The target is a DNA-binding protein.

Target sequence: MHSPCRSRAMVAVLNPLALTERLRVPDRTILSPSAMAGLLDLSQQELAELAGVHRNSLRVHPESPRVQDLLRNLSRLLVAMAQIQPDERQLVFHLKNTPIPAFEFATLLEVVKQGRTDDALTYLRTVAAGAAG

The binder is a nanobody (VHH) with this starting sequence: QVQLQESGGGLVQAGGSLRLSCAASGITISDYFIAWYRQTPGKQRERIAIIFSPDKIKYVDSVKGRFTISRDDAKNTMYLQMNSLIPEDTAVYYCNLQGMDGVFGPFFWGRGTQVTVSS

Backbone model:
């Protein structure tokens, strides 16, 4: 979200089935750090901190296990969130901004930074089950 | 319809103070987390203050001790008291409400108000 939410209708839906192709480096089988940063409106420095690498490593070694593990974990999280909230702008806002009391008011992005992606996915499953009630 | 309207922005000399207000209509702010964000051209919007509950308030380091977020639920209005202003505080300031229902509650933005701090 680069600017205030406009009053016009939300137009972008995050499609879980197409997400991997959207994020893939052209002509390779790895995920693109820059495509993920663009989707999430993150700087290269912020994405590097999430991966636990120097910013230059994203450019020079995007294929490294640490970088690719992070990108896969973020993809899993995005897919899970999209099952409940497919609007891309709302999904990205909540990922980055919404404090979650069960995680001591951390955002889901902060939970991923802590290396706790599976906890975040479990939380989302619980939210989905509770939303049915 | 929900509307958030900021006021109190403007031009101020460094070292000065401003108090921003954000009046809400169509919504009751006591049901939400309330926050202030700011944005400079070419940068991402940054959350600078948030009230989770009366006893849990967080600030970014750059404004701690200088800015105070508050609310008056009876007037359905939130505030940002800005003291000891410096030119780096120049930005558009936005109020924000976030639902307490976790990652999928509604959220709302104000229109923004310009604050310009001259040296």
């Amino acid at each position: 979200m680069h600017s205030p939410c406009r009053s016009r209708a939300m137009v972008a839906v995050l499609n879980p089935l197409a997400l991997t192709e959207r994020l893939r480096v052209p002509d390779r089988t790895i995920l693109s750090p820059s495509a993920m940063a663009g989707l999430l409106d993150l700087s290269q420095q912020e994405l590097a901190e999430l991966a636990g690498v120097h910013r230059n490593s994203l450019r020079v070694h995007p294929e490294s296990p640490r970088v690719q593990d992070l990108l896969r974990n973020l993809s899993r999280l995005l897919v899970a969130m999209a099952q409940i909230q497919p609007d891309e702008r709302q999904l990205v806002f909540h990922l980055k901004n919404t404090p979650i009391p069960a995680f001591e008011f951390a955002t889901l992005l902060e939970v991923v930074k802590q290396g706790r992606t599976d906890d975040a996915l479990t939380y989302l499953r619980t939210v989905a089950a509770g939303a049915a009630g | 319809q929900v509307q958030l309207q900021e006021s109190g922005g403007g031009l101020v000399q460094a070292g000065g103070s401003l108090r921003l207000s954000c009046a809400a209509s169509g919504i009751t702010i006591s049901d939400y987390f309330i926050a202030w964000y700011r944005q400079t051209p070419g940068k991402q919007r940054e959350r600078i203050a948030i009230i989770f509950s009366p006893d849990k308030i967080k600030y970014v380091d750059s404004v701690k001790g200088r800015f105070t977020i508050s609310r008056d639920d009876a007037k359905n209005t939130m505030y940002l008291q800005m003291n000891s202003l410096i030119p780096e505080d120049t930005a558009v300031y936005y109020c924000n409400l976030q639902g307490m229902d976790g990652v999928f509650g509604p959220f709302f933005w104000g229109r923004g108000t310009q604050v310009t701090v001259s040296s």

The site of interest combines helical target residues, including M81, I84, Q90, F93, H94 and Y123, with a loop carrying T98, P99, I100 and F105. Numbering runs sequentially along each chain, not by an antibody scheme. Every structure here, and every gain, loss or neutral effect, is computed rather than measured.

Each trial makes one or more swaps in the incumbent, the best design so far. The first incumbent is the starting nanobody, which cannot be placed reliably on the target.

## Trial 1: position 96

The first swap is N to D at position 96, in the binder's CDR3. The asparagine's contacts are unknown. Carrying this swap, the modelled complex appears less stable than the incumbent. Aspartate adds a negative charge with little change in shape, but the placement stays uncertain, so contacts cannot explain the loss.

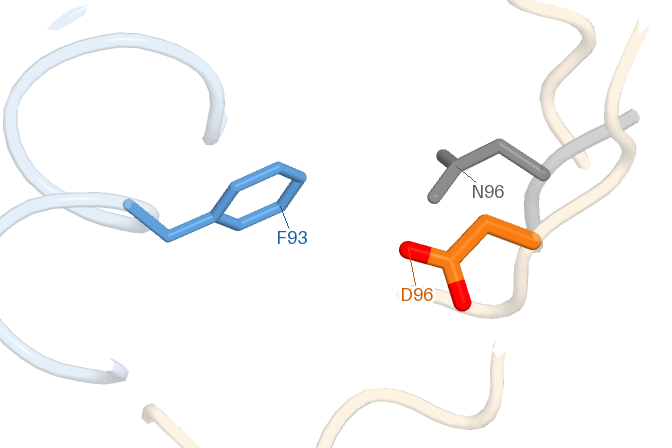
N to D at position 96 near target F93, with the old side chain gray, the new one orange and the target's residues blue. The close-ups each come from a single predicted structure, whose polar contacts are dashed; the text follows the consensus of the predictions, so the two can differ.

## Trial 2: position 107

Next is F to R at position 107 in CDR3, replacing a ring that has no established partners. Against the target, this variant is predicted to perform worse than the incumbent. Its position is also unresolved, leaving open whether the lost ring or the added charge matters.

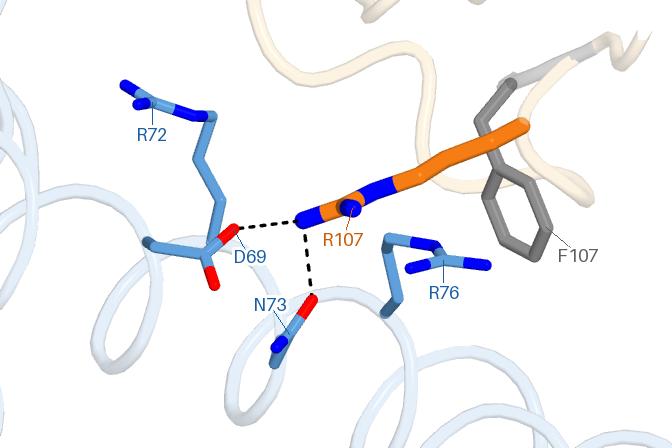
F to R at position 107, with the old binder laid onto the new pose beside target D69, R72, N73 and R76.

## Trial 3: positions 52, 98 and 104

This trial combines F to I at position 52 in CDR2 with Q to E at position 98 and F to H at position 104 in CDR3. None has dependable contacts yet. Predicted affinity turns out lower. No clear binding mode emerges, and the loss cannot be assigned to any one swap.

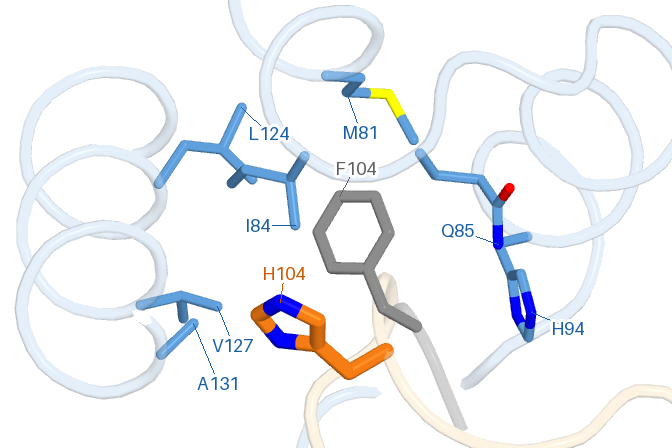
F to H at position 104, among target residues including M81, I84, H94 and L124.

## Trial 4: position 50

The swap is I to H at position 50, a CDR2 residue whose partners are unknown. The prediction marks this as probably a worse binder. A polar ring replaces a branched hydrophobic side chain, but there is no trustworthy pose to show why that hurts.

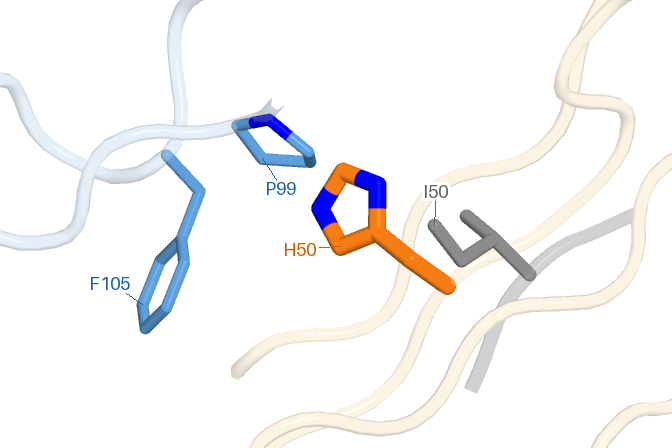
I to H at position 50, with target P99 and F105.

## Trial 5: positions 103, 105 and 107

CDR3, its contacts still undefined, takes V to W at position 103, G to L at position 105 and F to M at position 107. With these swaps, the computed complex appears less stable than the incumbent. Extra bulk at 103 and 105 could disturb the loop, though the pose is uncertain and the effects cannot be separated.

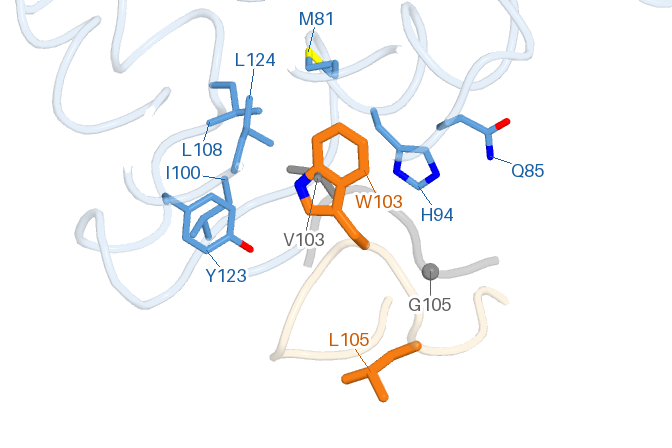
V to W at position 103 and G to L at position 105, with target residues including H94, I100, L108 and Y123.

## Trial 6: position 33

In CDR1, the swap is F to Q at position 33, where no contacts can yet be assigned. The variant is expected to perform worse than the incumbent, which remains the starting design. Losing aromatic surface may be the cost, but no reliable placement confirms it.

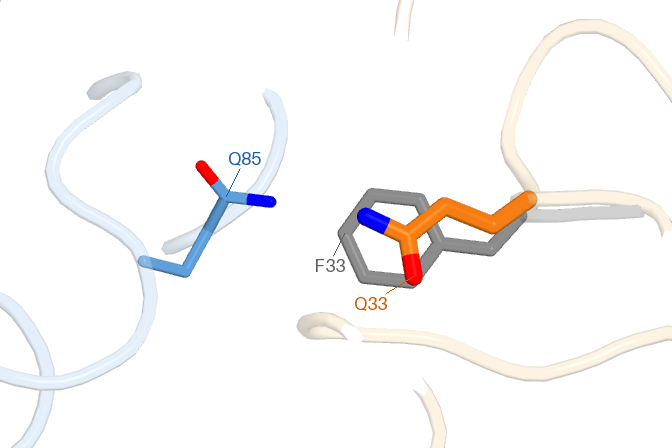
F to Q at position 33, with the old binder superimposed on the new pose near target Q85.

## Trial 7: position 107

The swap F to Y at position 107 adds a hydroxyl to a ring with no known partners. Predicted affinity turns out higher, and the variant becomes the incumbent.

The nanobody now has a well-defined pose, with its Y107 resting against target Q90, F93 and H94. Tyrosine plausibly suits this partly aromatic, partly polar patch by offering both a ring and a polar tip, although no hydrogen bond from the hydroxyl is seen.

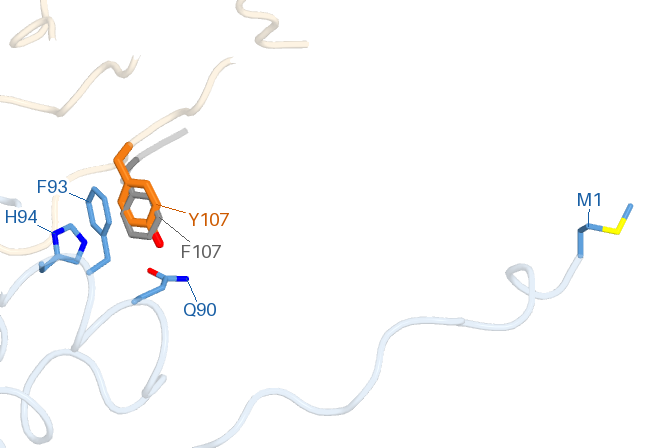
F to Y at position 107, with target M1, Q90, F93 and H94.

## Trial 8: position 102

Here the swap is G to A at position 102, where the CDR3 glycine only grazes target T98 and Y123. The estimate is that this probably makes a worse binder. The pose becomes uncertain again. Glycine may allow a backbone turn or a close approach that a methyl group hinders.

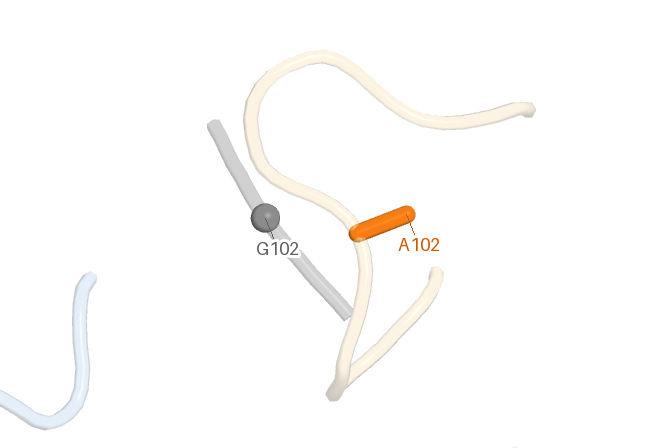
G to A at position 102, with no target residue near enough to draw.

## Trial 9: position 33

The swap F to W at position 33 enlarges a ring that lies against target P99 and F105. Carrying tryptophan, the modelled complex appears about as stable as the incumbent, and the swap is not kept.

Binder W33 retains both partners and reaches target P101, while binder Q98 gains a hydrogen bond to target T98. However, binder V103 loses its packing with target Y123, as does binder F104 with target M81. The gains and losses may cancel.

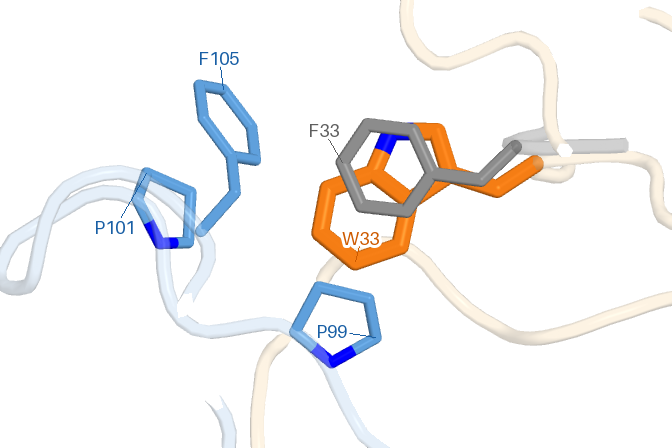
F to W at position 33, with target P99, P101 and F105.

## Trial 10: position 104

Now F to H at position 104 is tried alone. The phenylalanine nestles among target M81, I84, Q85, H94 and L124. Against the target, the variant is predicted to perform far worse than the incumbent. It has no dependable pose, suggesting that this largely hydrophobic pocket is an anchor point that the smaller, more polar histidine fills poorly.

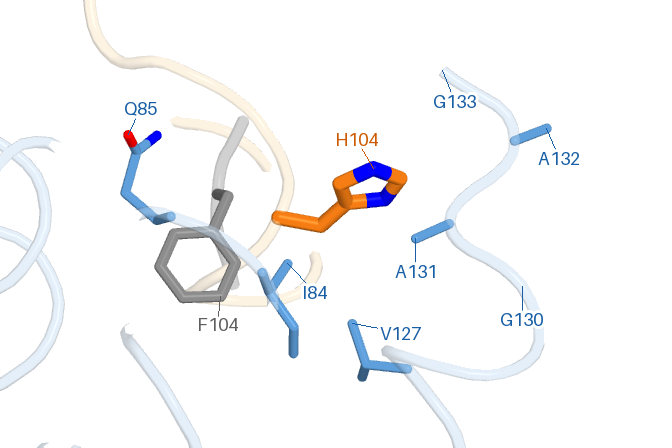
F to H at position 104, with target residues including I84, Q85, V127 and A131.

## Trial 11: position 107

The swap Y to E at position 107 replaces the ring touching target Q90, F93 and H94. Computed affinity turns out far lower, and the defined placement is lost. Glutamate, like arginine earlier, trades a ring for a charge. Since both signs fare poorly, the patch likely favors a neutral aromatic surface.

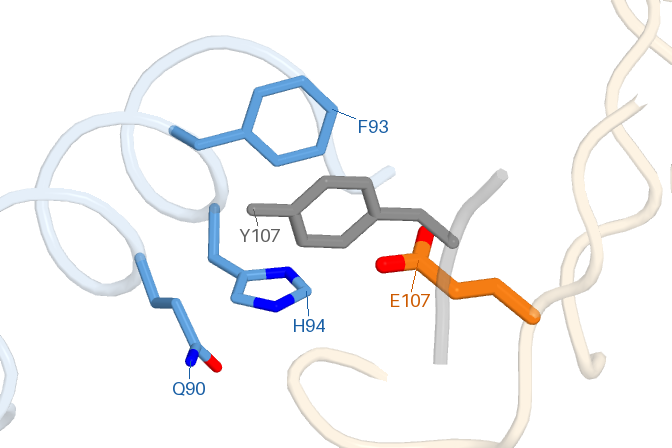
Y to E at position 107, with target Q90, F93 and H94.

## Trial 12: position 52

In CDR2, F to L at position 52 changes a residue that leans on target P99 and F105. The prediction reads as probably a better binder, and L52 joins Y107 in the incumbent. Leucine touches the same partners, so the contacts do not explain the gain. Its smaller hydrophobic side chain may simply fit more comfortably.

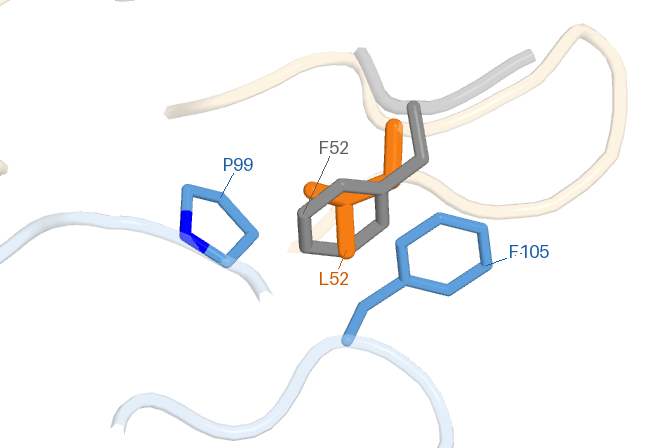
F to L at position 52, with target P99 and F105.

## Trial 13: position 105

The swap is G to A at position 105, where the binder's backbone forms a hydrogen bond to target H94. With alanine, the modelled complex appears more stable than the incumbent, and the swap is kept.

Binder A105 only brushes target H94, without that bond, but binder Q98 now packs against target T98 and P99 and hydrogen-bonds to the threonine. The benefit may be indirect, with alanine restricting CDR3 to a useful shape.

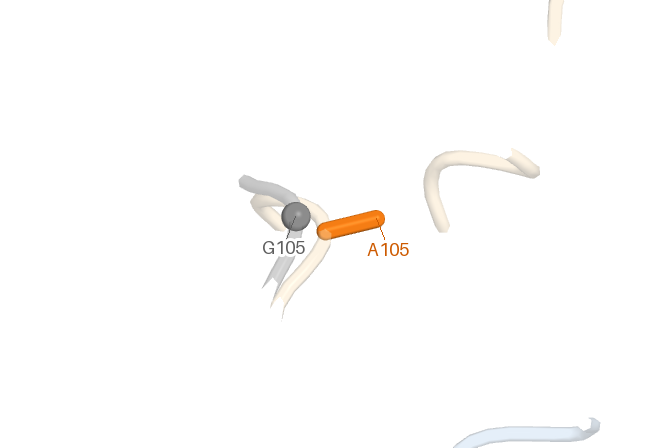
G to A at position 105, with no target residue close enough to show.

## Trial 14: position 103

Next comes V to N at position 103. The valine sits against target I100, L108 and Y123, and its backbone hydrogen-bonds to target H94 and Y123. This variant is expected to perform far worse than the incumbent.

Binder N103 loses those interactions and merely grazes target I84. Elsewhere the interface shifts: binder Q98 packs against target F93 instead of T98 and P99, and binder Y37 gains a hydrogen bond while binder Q44 loses one. A polar amide probably cannot settle into valine's hydrophobic niche, taking the backbone bonds with it.

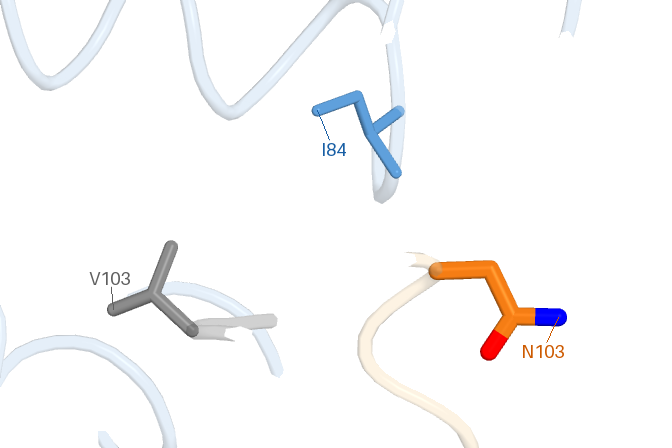
V to N at position 103, with the old binder overlaid on the new pose near target I84.

## Trial 15: positions 33, 53 and 98

This trial combines F to Y at position 33, S to T at position 53 and Q to L at position 98. Binder F33 touches target P99 and F105, binder S53 has no steady partner, and binder Q98 engages target T98 and P99. Predicted affinity turns out higher, and all three swaps enter the incumbent.

Binder Y33 keeps its partners, and T53 reaches target F105. Binder L98 packs against target T98, giving up the hydrogen bond and the P99 contact. Hydrogen bonds form from binder Y37 to target N97 and from the binder's A105 backbone to target H94. Binder V103 gains target V127 but loses L108 and its bond to Y123, while binder F104 loses target L124. Better coverage of the target loop may explain the gain, but no single swap can take the credit.

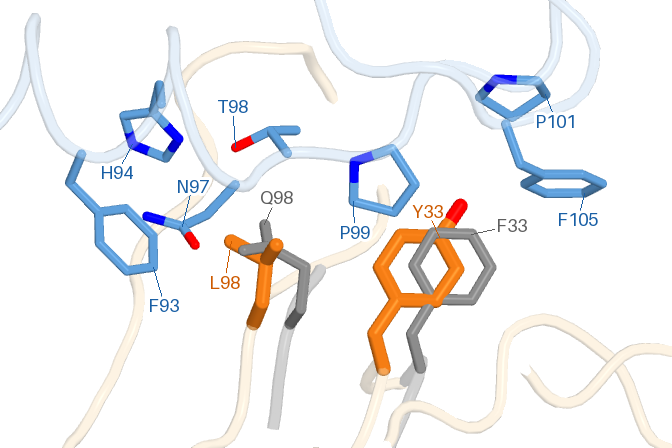
Q to L at position 98 and F to Y at position 33, with target residues including N97, T98, P99 and F105.

## Trial 16: position 107

The swap Y to L at position 107 removes the ring lying on target Q90, F93 and H94. The computed verdict is probably a worse binder, so tyrosine stays.

Leucine retains only target F93. New contacts elsewhere, including binder Y37 with target F93 and binder Q44 with target D41, apparently do not compensate. Hydrophobicity alone seems insufficient without tyrosine's reach and polar tip.

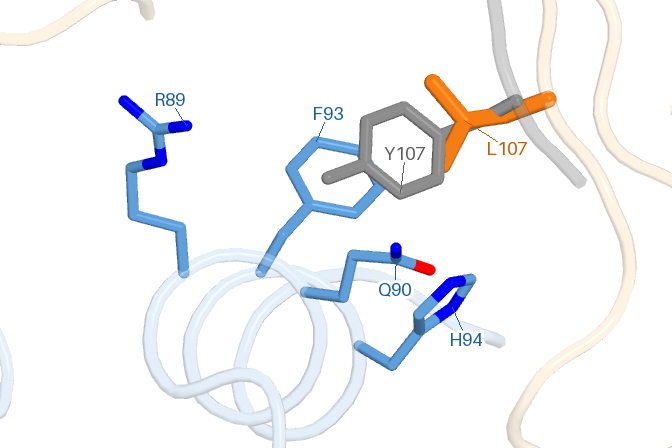
Y to L at position 107, with target R89, Q90, F93 and H94.

## The resulting design

The best design comes from trial 15 and is predicted to bind far better than the start, with a confidently modelled interface. Its new residues are Y33, L52, T53, L98, A105 and Y107.

Final sequence: QVQLQESGGGLVQAGGSLRLSCAASGITISDYYIAWYRQTPGKQRERIAIILTPDKIKYVDSVKGRFTISRDDAKNTMYLQMNSLIPEDTAVYYCNLLGMDGVFAPYFWGRGTQVTVSS

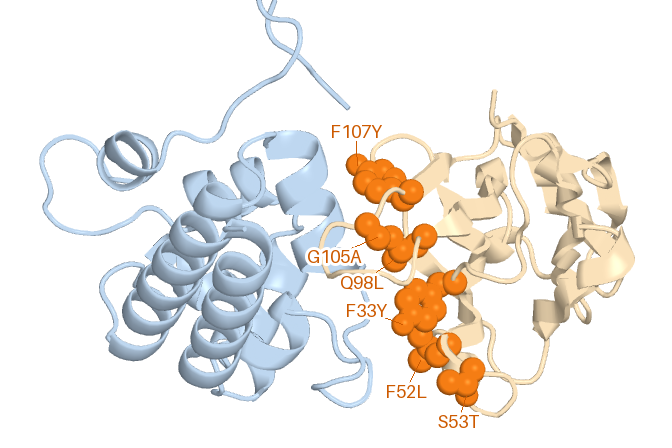
The whole final complex, with the target pale blue, the binder pale orange and the side chains that differ from the start as orange spheres.

The predictions favor a binder whose CDR3 lays hydrophobic side chains against the target's helices. Binder F104 fills the pocket at target M81, I84, Q85 and H94, binder V103 meets target I100, Y123 and V127, and binder Y107 spans target Q90, F93 and H94. The backbones of binder V103 and A105 hydrogen-bond to target H94. Glycines need judging individually, since alanine is favored at binder position 105 but glycine at 102.

Around target P99 and F105, the predictions favor an aromatic residue at binder position 33, with no net gain from tryptophan, and leucine over phenylalanine at 52. Binder Y33, T53 and L98 are supported only as a group. Unchanged binder residues complete the interface: K56 meets target F105, Y37 and R47 bond to target N97, Q44 bonds to target D41, and W109 rests on target F93.

The swaps to avoid most are those that put polar residues at binder positions 103 and 104 or a charge at 107. Leucine at 107, aspartate at 96, histidine at 50 and glutamine at 33 are also predicted to weaken binding, though the last three are tested only without a reliable pose.